# Mutating a minibinder against an ASCH domain-containing protein

The target is an ASCH domain-containing protein from a Chloroflexota bacterium.

Target sequence: MRALSLRQPWASMVADGRKTIETRTWRTNYRGPLAIHASARPHDDLPTGGIIAIARLYDCRLMEAADEDAACIALHEGAYAWLLADVQPVELIPCKGMLGLWTPSDEIERLAEIRVGVRFSRNHLIA

Starting binder sequence: QETEEERIFISAFREYAKEEKLSDKTREKVLKKLIKNHPIFKKLKNKDEAYQYFDSLYEEQMLREEQ

Structure prediction before any mutation:
Amino acid sequence: MRALSLRQPWASMVADGRKTIETRTWRTNYRGPLAIHASARPHDDLPTGGIIAIARLYDCRLMEAADEDAACIALHEGAYAWLLADVQPVELIPCKGMLGLWTPSDEIERLAEIRVGVRFSRNHLIA
Amino acid sequence: QETEEERIFISAFREYAKEEKLSDKTREKVLKKLIKNHPIFKKLKNKDEAYQYFDSLYEEQMLREEQ
Repeated sequence: MRALSLRQPWASMVADGRKTIETRTWRTNYRGPLAIHASARPHDDLPTGGIIAIARLYDCRLMEAADEDAACIALHEGAYAWLLADVQPVELIPCKGMLGLWTPSDEIERLAEIRVGVRFSRNHLIA
Repeated sequence: QETEEERIFISAFREYAKEEKLSDKTREKVLKKLIKNHPIFKKLKNKDEAYQYFDSLYEEQMLREEQ
């Protein structure tokens, strides 16, 4: 599992499903589980300094004008759209963020997997 | 010369660079990219959007330097 650090409010907007596209001026070939890490910088009462959701990164391509609403930011030259699906909010897992696309410790990754599984089972999701 | 809007945007970046403790070398490299890019300051609506964009430019700069 890889992770990406976002400032608030963007991290919570991903966790809420309002932001389904993350934007960066750089791209990745990584596809798979992506931990959404809220950076430590304060922003109102939003959670910070830890992982708050697990998403699936399924595509990374140049941003298009049609992506602006999902990305919650205007199109600009050189922007890449990171397309997210299957977002699973998790109770904050405290950890330090890193620049770029980083790999959480095995302990943090296991905690994230457990919380996704526990949350999924506890919600009695549609069968 | 730069417009008042551009000055405000560049000033916001200098504040960002102090908050994020960018080295002088990194700050100037990111600033060059910021100035060279299309006038994005006319599209970004607030500090949150500006700081997200600054974070991305800073990340990109640091990733290039690690190669």

Every complex described here is a computed model, and every binding outcome is a prediction rather than a measurement.

## Helices 1 and 4 of the binder

Binder Asp55, in helix 4, lies against target Arg7 and forms a salt bridge with it. Is the D55M variant predicted to outperform the reference, meaning the best design so far, which for now is the starting binder?

Result: No, it is predicted to underperform by a wide margin. Met55 still touches Arg7 but has no charge to pair with it. Binder Gln52 also loses its hydrogen bond to target Thr23, and a new salt bridge from binder Glu19 to target Arg41 does not compensate. Position 55 seems to need the negative charge.

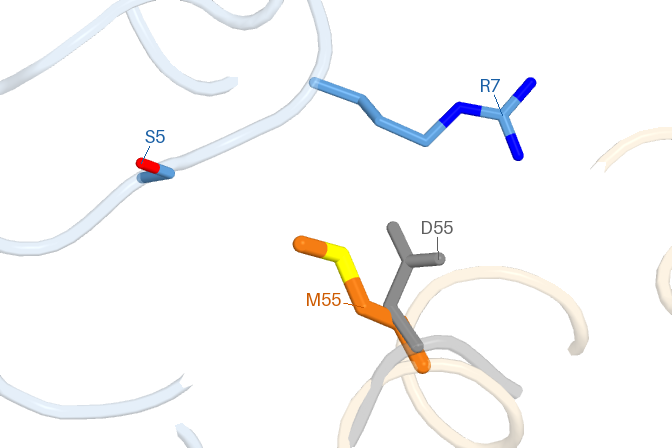
D55M beside target Ser5 and Arg7, with the old side chain in gray, the new one in orange and target residues in blue. Throughout, dashed lines are the polar contacts of just the one model drawn; the text counts only contacts that most of the models share.

Binder Tyr58, further along helix 4, rests against target Leu99. What is the expected binding outcome of Y58M?

Result: Probably diminished binding. Met58 keeps no stable contact with the target. Methionine is hydrophobic too, but its slim, flexible chain is likely a poorer partner for the leucine than a broad ring.

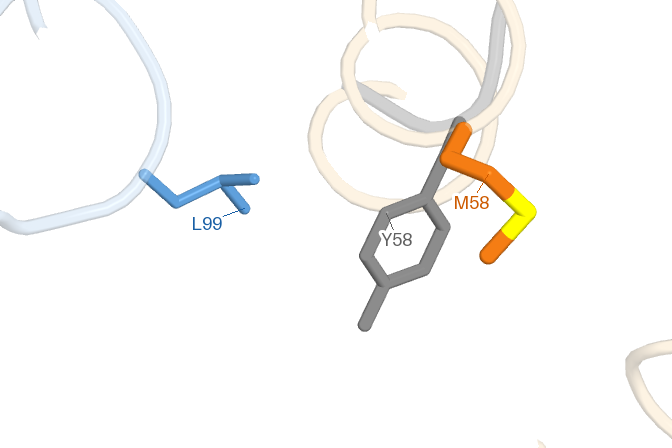
Y58M with target Leu99.

Binder Glu20, in helix 1, forms salt bridges with target Arg7 and Arg41 and leans on the latter. True or false: with E20D, the binder is predicted to bind less well than the reference.

Result: True, predicted binding is weaker. Asp20 keeps the same contacts, but helix 4 sits differently. Binder Gln52 trades target Thr23 for Lys19, Cys72 and Ile73, and binder Ser56 loses its contact with target Arg24 and a hydrogen bond to Thr25. The shorter acid may reach the arginines only at a cost to the fit elsewhere.

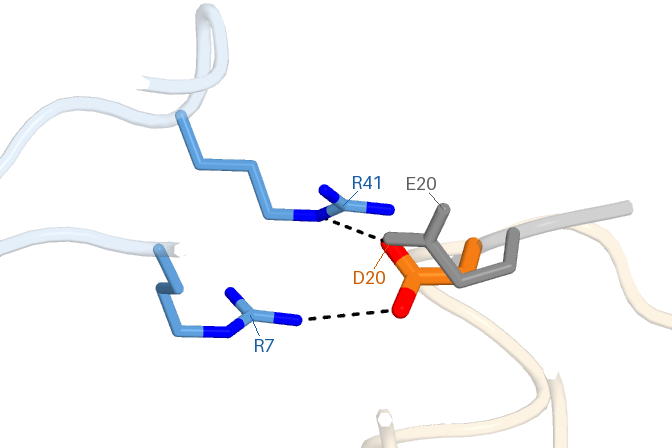
E20D with target Arg7 and Arg41.

Binder Tyr51, in helix 4, lies against target Arg7. Does the Y51Q variant outperform the reference in predicted binding?

Result: No, it falls far short in the prediction. Gln51 still touches Arg7, and binder Gln52 gains contact with target Ile73, so no lost partner explains the drop. An aromatic face can interact favorably with arginine's flat, charged end, and glutamine probably cannot replace it.

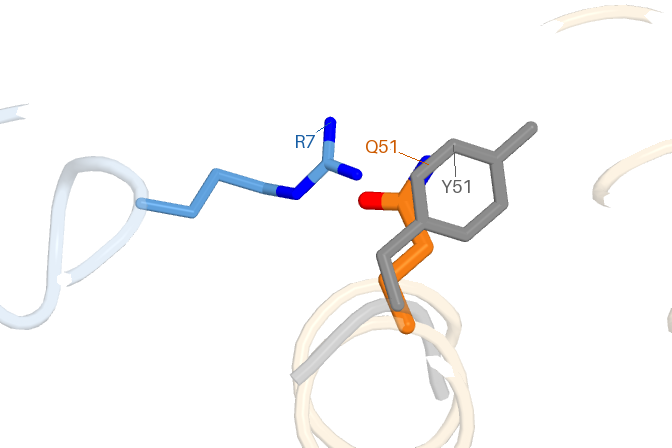
Y51Q with target Arg7.

Binder Gln52, next along the helix, rests on target Trp10 and hydrogen-bonds to Thr23. What is Q52G expected to do to binding?

Result: Probably greatly diminished binding. Gly52 has no lasting target contact, the binder shifts its pose, and binder Leu63 leaves target Gly100. Removing the side chain likely takes away an anchor, and glycine may also loosen the helix.

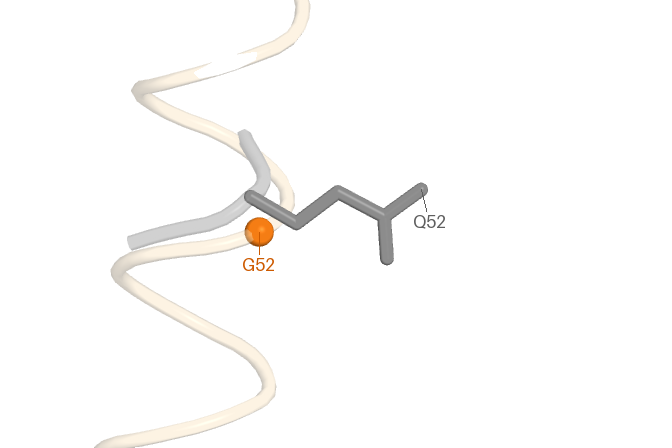
Q52G, with the old binder overlaid on the new pose and no target residue near enough to draw.

## Helix 3 and the target loop around His76

Binder Lys43, in helix 3, touches target Ala74 and hydrogen-bonds to the backbone of Leu75. True or false: with K43V, the modeled binder no longer binds as well as the reference.

Result: False; it is predicted to bind about as well. Val43 only grazes target Ala74, Leu75 and His76, which suggests that the lysine's contacts add little. A tie does not replace the reference, so Lys43 stays.

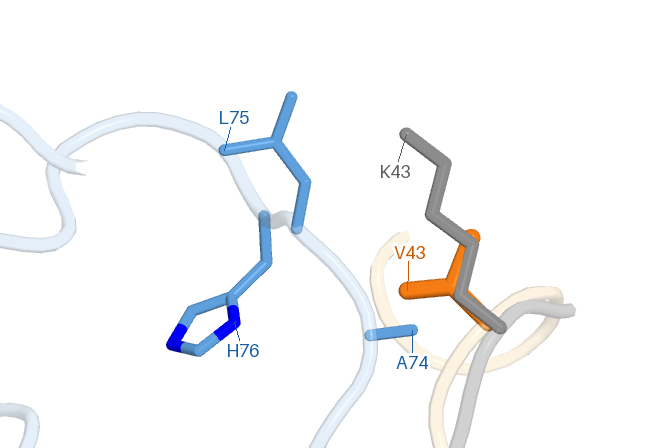
K43V with target Ala74, Leu75 and His76.

Binder Ile40, a turn earlier in helix 3, sits against target His76. Is the I40H variant predicted to outperform the reference?

Result: No, they are predicted to perform alike. His40 makes no consistent target contact, while binder Asn37 comes to touch target Glu77 and binder Gln52 reaches target Ile73. Either the isoleucine matters little or these gains offset its loss.

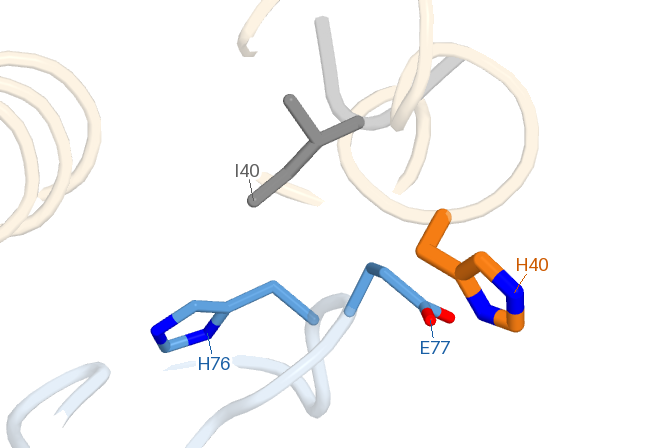
I40H with target His76 and Glu77.

## Around target Arg7, Thr23 and Arg24

Binder Glu59, in helix 4, forms a salt bridge with target Arg24, hydrogen-bonds to Trp26 and the Gly100 backbone, and nestles against Trp26, Leu99 and Gly100. What is the expected binding outcome of E59Q?

Result: Probably greatly diminished binding. The variant cannot be placed on the target with confidence, so its contacts are unknown. Glutamine is nearly the same shape as glutamate, but it is neutral and swaps an accepting oxygen for a donating amide group. The site likely depends on the carboxylate itself.

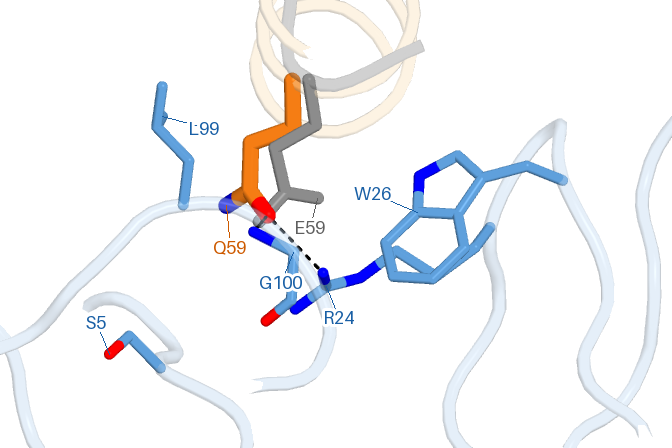
E59Q with target residues including Arg24, Trp26, Leu99 and Gly100.

Binder Glu20 pairs with target Arg7 and Arg41 from helix 1. True or false: E20I leaves the binder with weaker predicted binding than the reference.

Result: True, it is predicted to bind less well. Ile20 makes no sustained target contact, and binder Leu63 loses target Gly100. Neighboring binder Glu19 takes over the salt bridges and binder His38 hydrogen-bonds to target Glu77, which may cushion the loss. Taken with E20D, this suggests that both the charge and the reach of Glu20 matter.

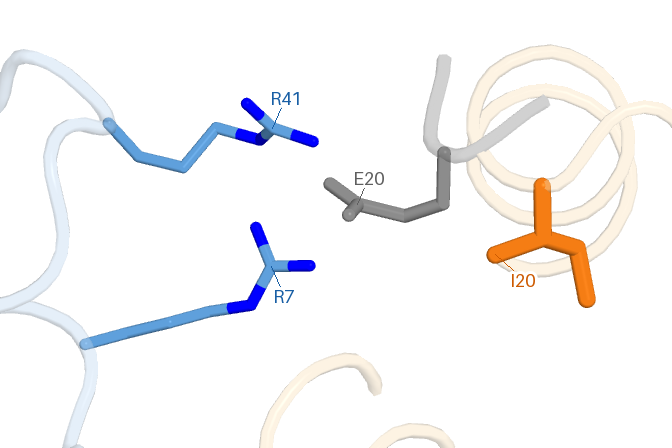
E20I with target Arg7 and Arg41.

Binder Asp55 contacts target Arg7 and forms a salt bridge with it. Does the D55K variant outperform the reference in the prediction?

Result: No, its predicted binding is far weaker. Lys55 hydrogen-bonds to the backbone of target Ser5 but brings a positive charge close to target Arg24. Binder Glu19 replaces Glu20 as the partner of target Arg41, while binder Gln52 loses its bond to target Thr23 and binder Met62 leaves target Leu99. As with D55M, the missing acid is the likely cause, here with repulsion added.

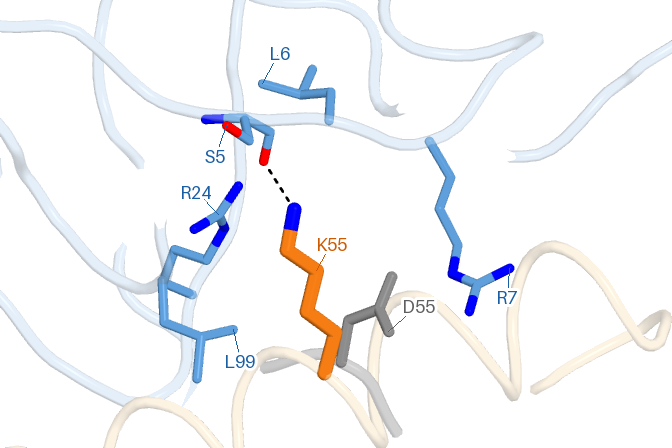
D55K with target residues including Ser5, Arg7 and Arg24.

Binder Gln52 touches target Trp10 and hydrogen-bonds to Thr23. What binding outcome is expected from Q52E?

Result: Probably diminished binding. Glu52 lies against target Trp10 and Ile73 but lacks the Thr23 bond, and binder Asp48 loses contact with target Pro9. The new negative charge sits near target Glu22 and is probably repelled. An acid that suits positions facing arginine appears ill suited here.

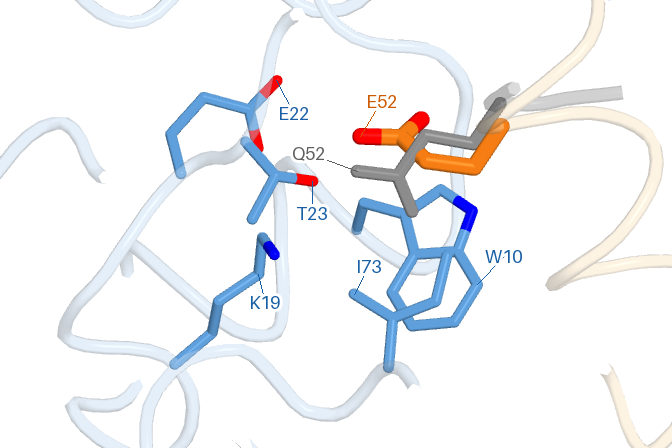
Q52E with target residues including Trp10, Glu22, Thr23 and Ile73.

Binder Tyr16, in helix 1, only brushes target Arg7. True or false: with Y16R, the binder is expected to fall behind the reference.

Result: True, it is predicted to bind much less well. Arg16 puts a like charge next to target Arg7, and binder Glu20 loses its salt bridges to target Arg7 and Arg41. New contacts from binder Glu19 to target Arg41, and from binder Gln52 to target Glu22 and the Thr23 backbone, do not make up for this. A position with little contact can apparently still upset the charge pairs around it.

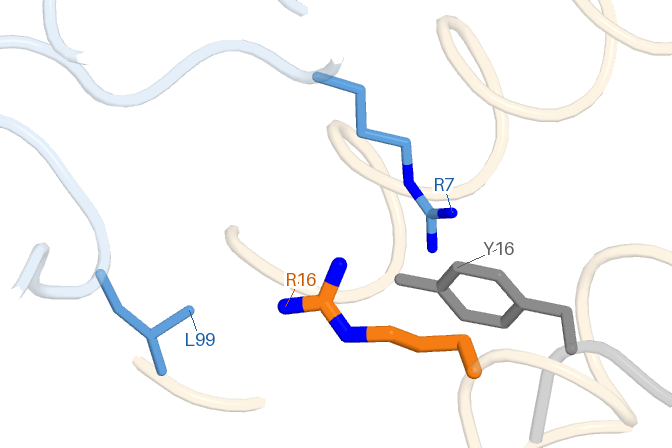
Y16R with target Arg7 and Leu99.

## Helix 3 and the start of helix 4

Binder Pro39, in helix 3, has no regular contact with the target. Is the P39S variant predicted to outperform the reference?

Result: Yes, it outperforms in the prediction and becomes the new reference. Ser39 does not settle against the target either, so contacts at this position do not explain the gain. Binder Gln52 adds a hydrogen bond to the backbone of target Thr23. Replacing the rigid proline may let the helices seat a little differently.

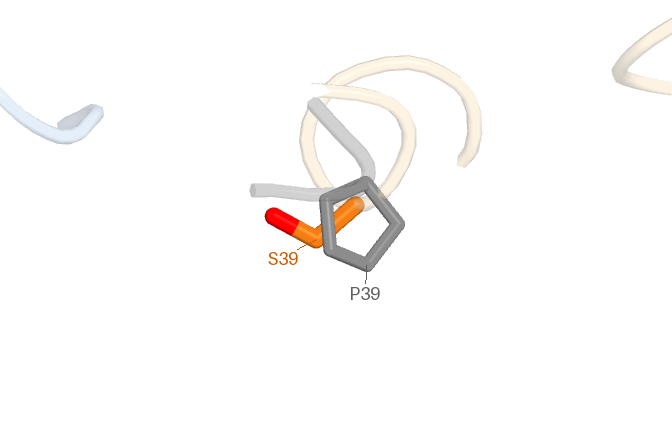
P39S, with no target residue near enough to draw.

In this reference, binder Lys43 still touches target Ala74 and bonds to the Leu75 backbone. What is the expected binding outcome of K43S?

Result: Probably unchanged binding. Ser43 just skims target Ala74, Leu75 and His76, and binder Ser56 gains contact with target Thr25. Like valine before it, serine suggests that the long, charged side chain is dispensable. The mutation is not carried forward.

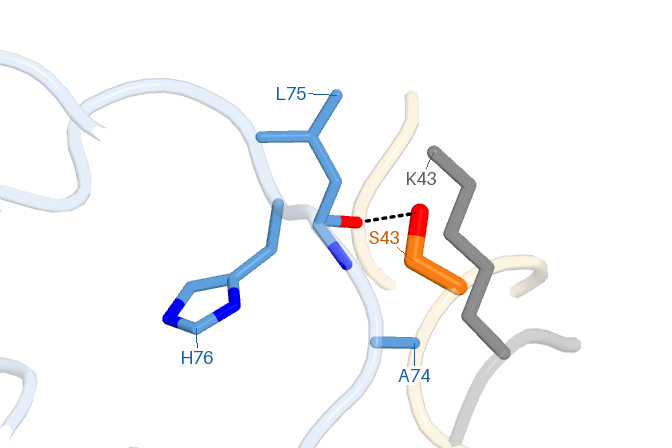
K43S with target Ala74, Leu75 and His76.

Binder Asp48, early in helix 4, touches target Pro9, Trp10 and His43. It hydrogen-bonds to His43 and, through its own backbone, to Trp10. True or false: D48E lowers predicted binding relative to the reference.

Result: False; predicted binding is about the same. Glu48 stays against Pro9 and Trp10 and keeps the His43 hydrogen bond, though the backbone bond and the close packing with His43 are gone. This site seems to accommodate either length of acid. The reference keeps Asp48.

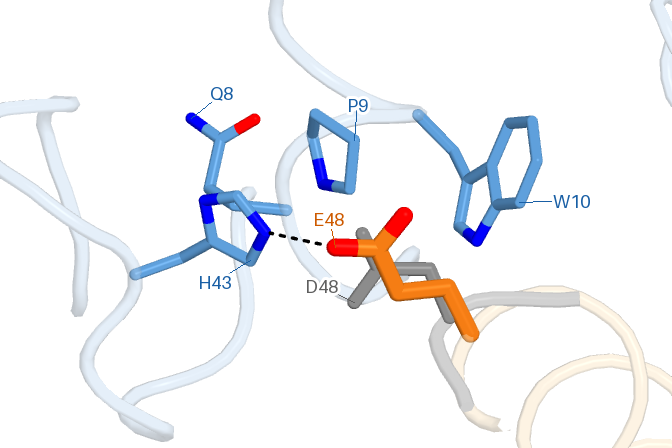
D48E with target Gln8, Pro9, Trp10 and His43.

Binder Gln52 now rests on target Trp10 and hydrogen-bonds to both the side chain and the backbone of Thr23. Does the Q52H variant outperform the reference in predicted binding?

Result: Yes, it is predicted to outperform, and the reference now carries P39S+Q52H. His52 fits against target Trp10 and Thr23 and hydrogen-bonds to Glu22, giving up the bonds to Thr23. Its ring likely offers both a flat packing surface and a donor for the target's acid. That fits the earlier variants, since glycine offers neither and glutamate brings a like charge.

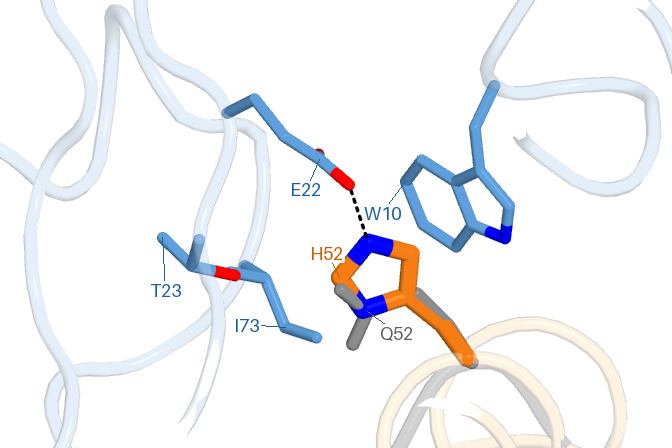
Q52H with target Trp10, Glu22, Thr23 and Ile73.

With His52 in place, binder Lys43 reaches the target only through its hydrogen bond to the Leu75 backbone. What is K43S expected to do in this setting?

Result: Probably unchanged binding. Ser43 again has only marginal contact with target Ala74, Leu75 and His76. The bond to Leu75 appears expendable in this background too, and the reference stays as it is.

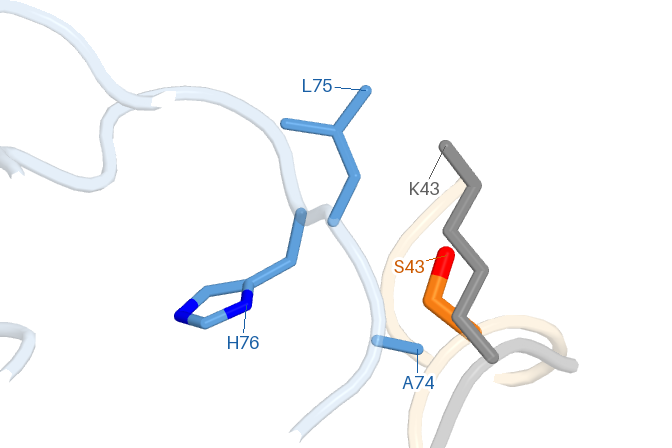
K43S in the His52 background, with target Ala74, Leu75 and His76.

## Tyrosines facing target Arg7 and His76

Binder Tyr16 makes only glancing contact with target Arg7. True or false: with Y16F, the binder is no longer predicted to match the reference.

Result: False; it is predicted to bind about as well. Phe16 brushes Arg7 in the same way, and binder Tyr58 regains contact with target Leu99. The hydroxyl seems unnecessary, which suggests that Y16R suffers from its added charge, its missing ring or both. Tyr16 is retained.

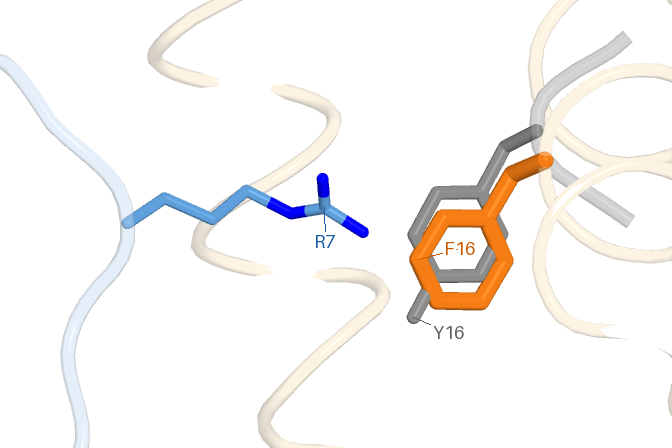
Y16F with target Arg7.

Binder Tyr53, in helix 4, lies against target Thr25 and His76. Is the Y53E variant predicted to outperform the reference?

Result: No, it underperforms in the prediction and is not kept. Glu53 touches His76 and hydrogen-bonds to it but loses Thr25. The ring's ability to span both target residues is probably worth more than the new polar bond.

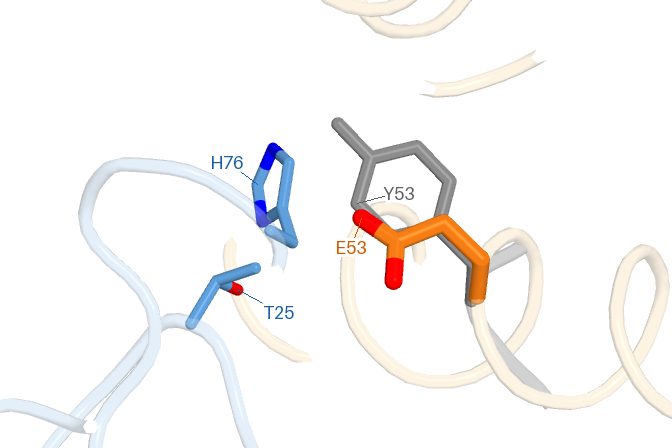
Y53E with target Thr25 and His76.

## The whole interface

The best design overall carries P39S+Q52H. It is predicted to bind better than the starting binder, and its interface is modeled with confidence.

Final binder sequence: QETEEERIFISAFREYAKEEKLSDKTREKVLKKLIKNHSIFKKLKNKDEAYHYFDSLYEEQMLREEQ

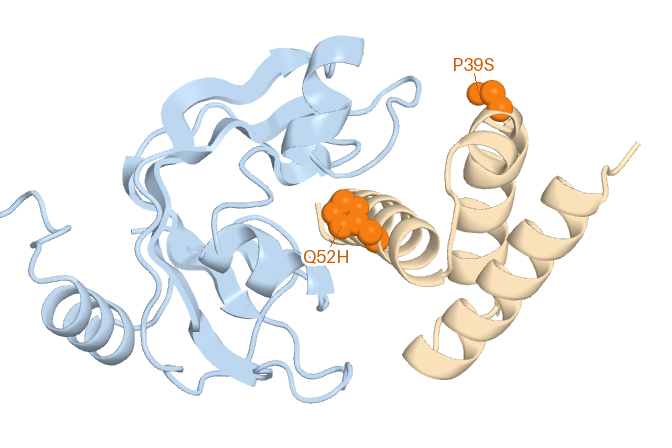
The final complex, with the target in pale blue, the binder in pale orange and the side chains that differ from the start as orange spheres.

What does this target want from a binder? The predictions favor an interface carried mainly by binder helix 4, with acids facing the target's arginines: Asp55 at Arg7, Glu59 at Arg24 and, from helix 1, Glu20 at Arg7 and Arg41. Position 52 does best with histidine, which lies against target Trp10 and bonds to Glu22.

They also favor tyrosine at binder position 51 against target Arg7, at 53 across target Thr25 and His76, and at 58 near target Leu99, although that last contact comes and goes between models. Serine is preferred to proline at binder position 39, apparently for an indirect reason. Binder positions 40 and 43 tolerate the replacements tried, 48 accepts either acid, and 16 accepts tyrosine or phenylalanine.

The changes the predictions disfavor are neutralizing the arginine-facing acids, shortening Glu20, placing a positive charge at binder position 16 or 55, putting glycine or glutamate at 52, and trading the helix 4 tyrosines for the flexible side chains tried here.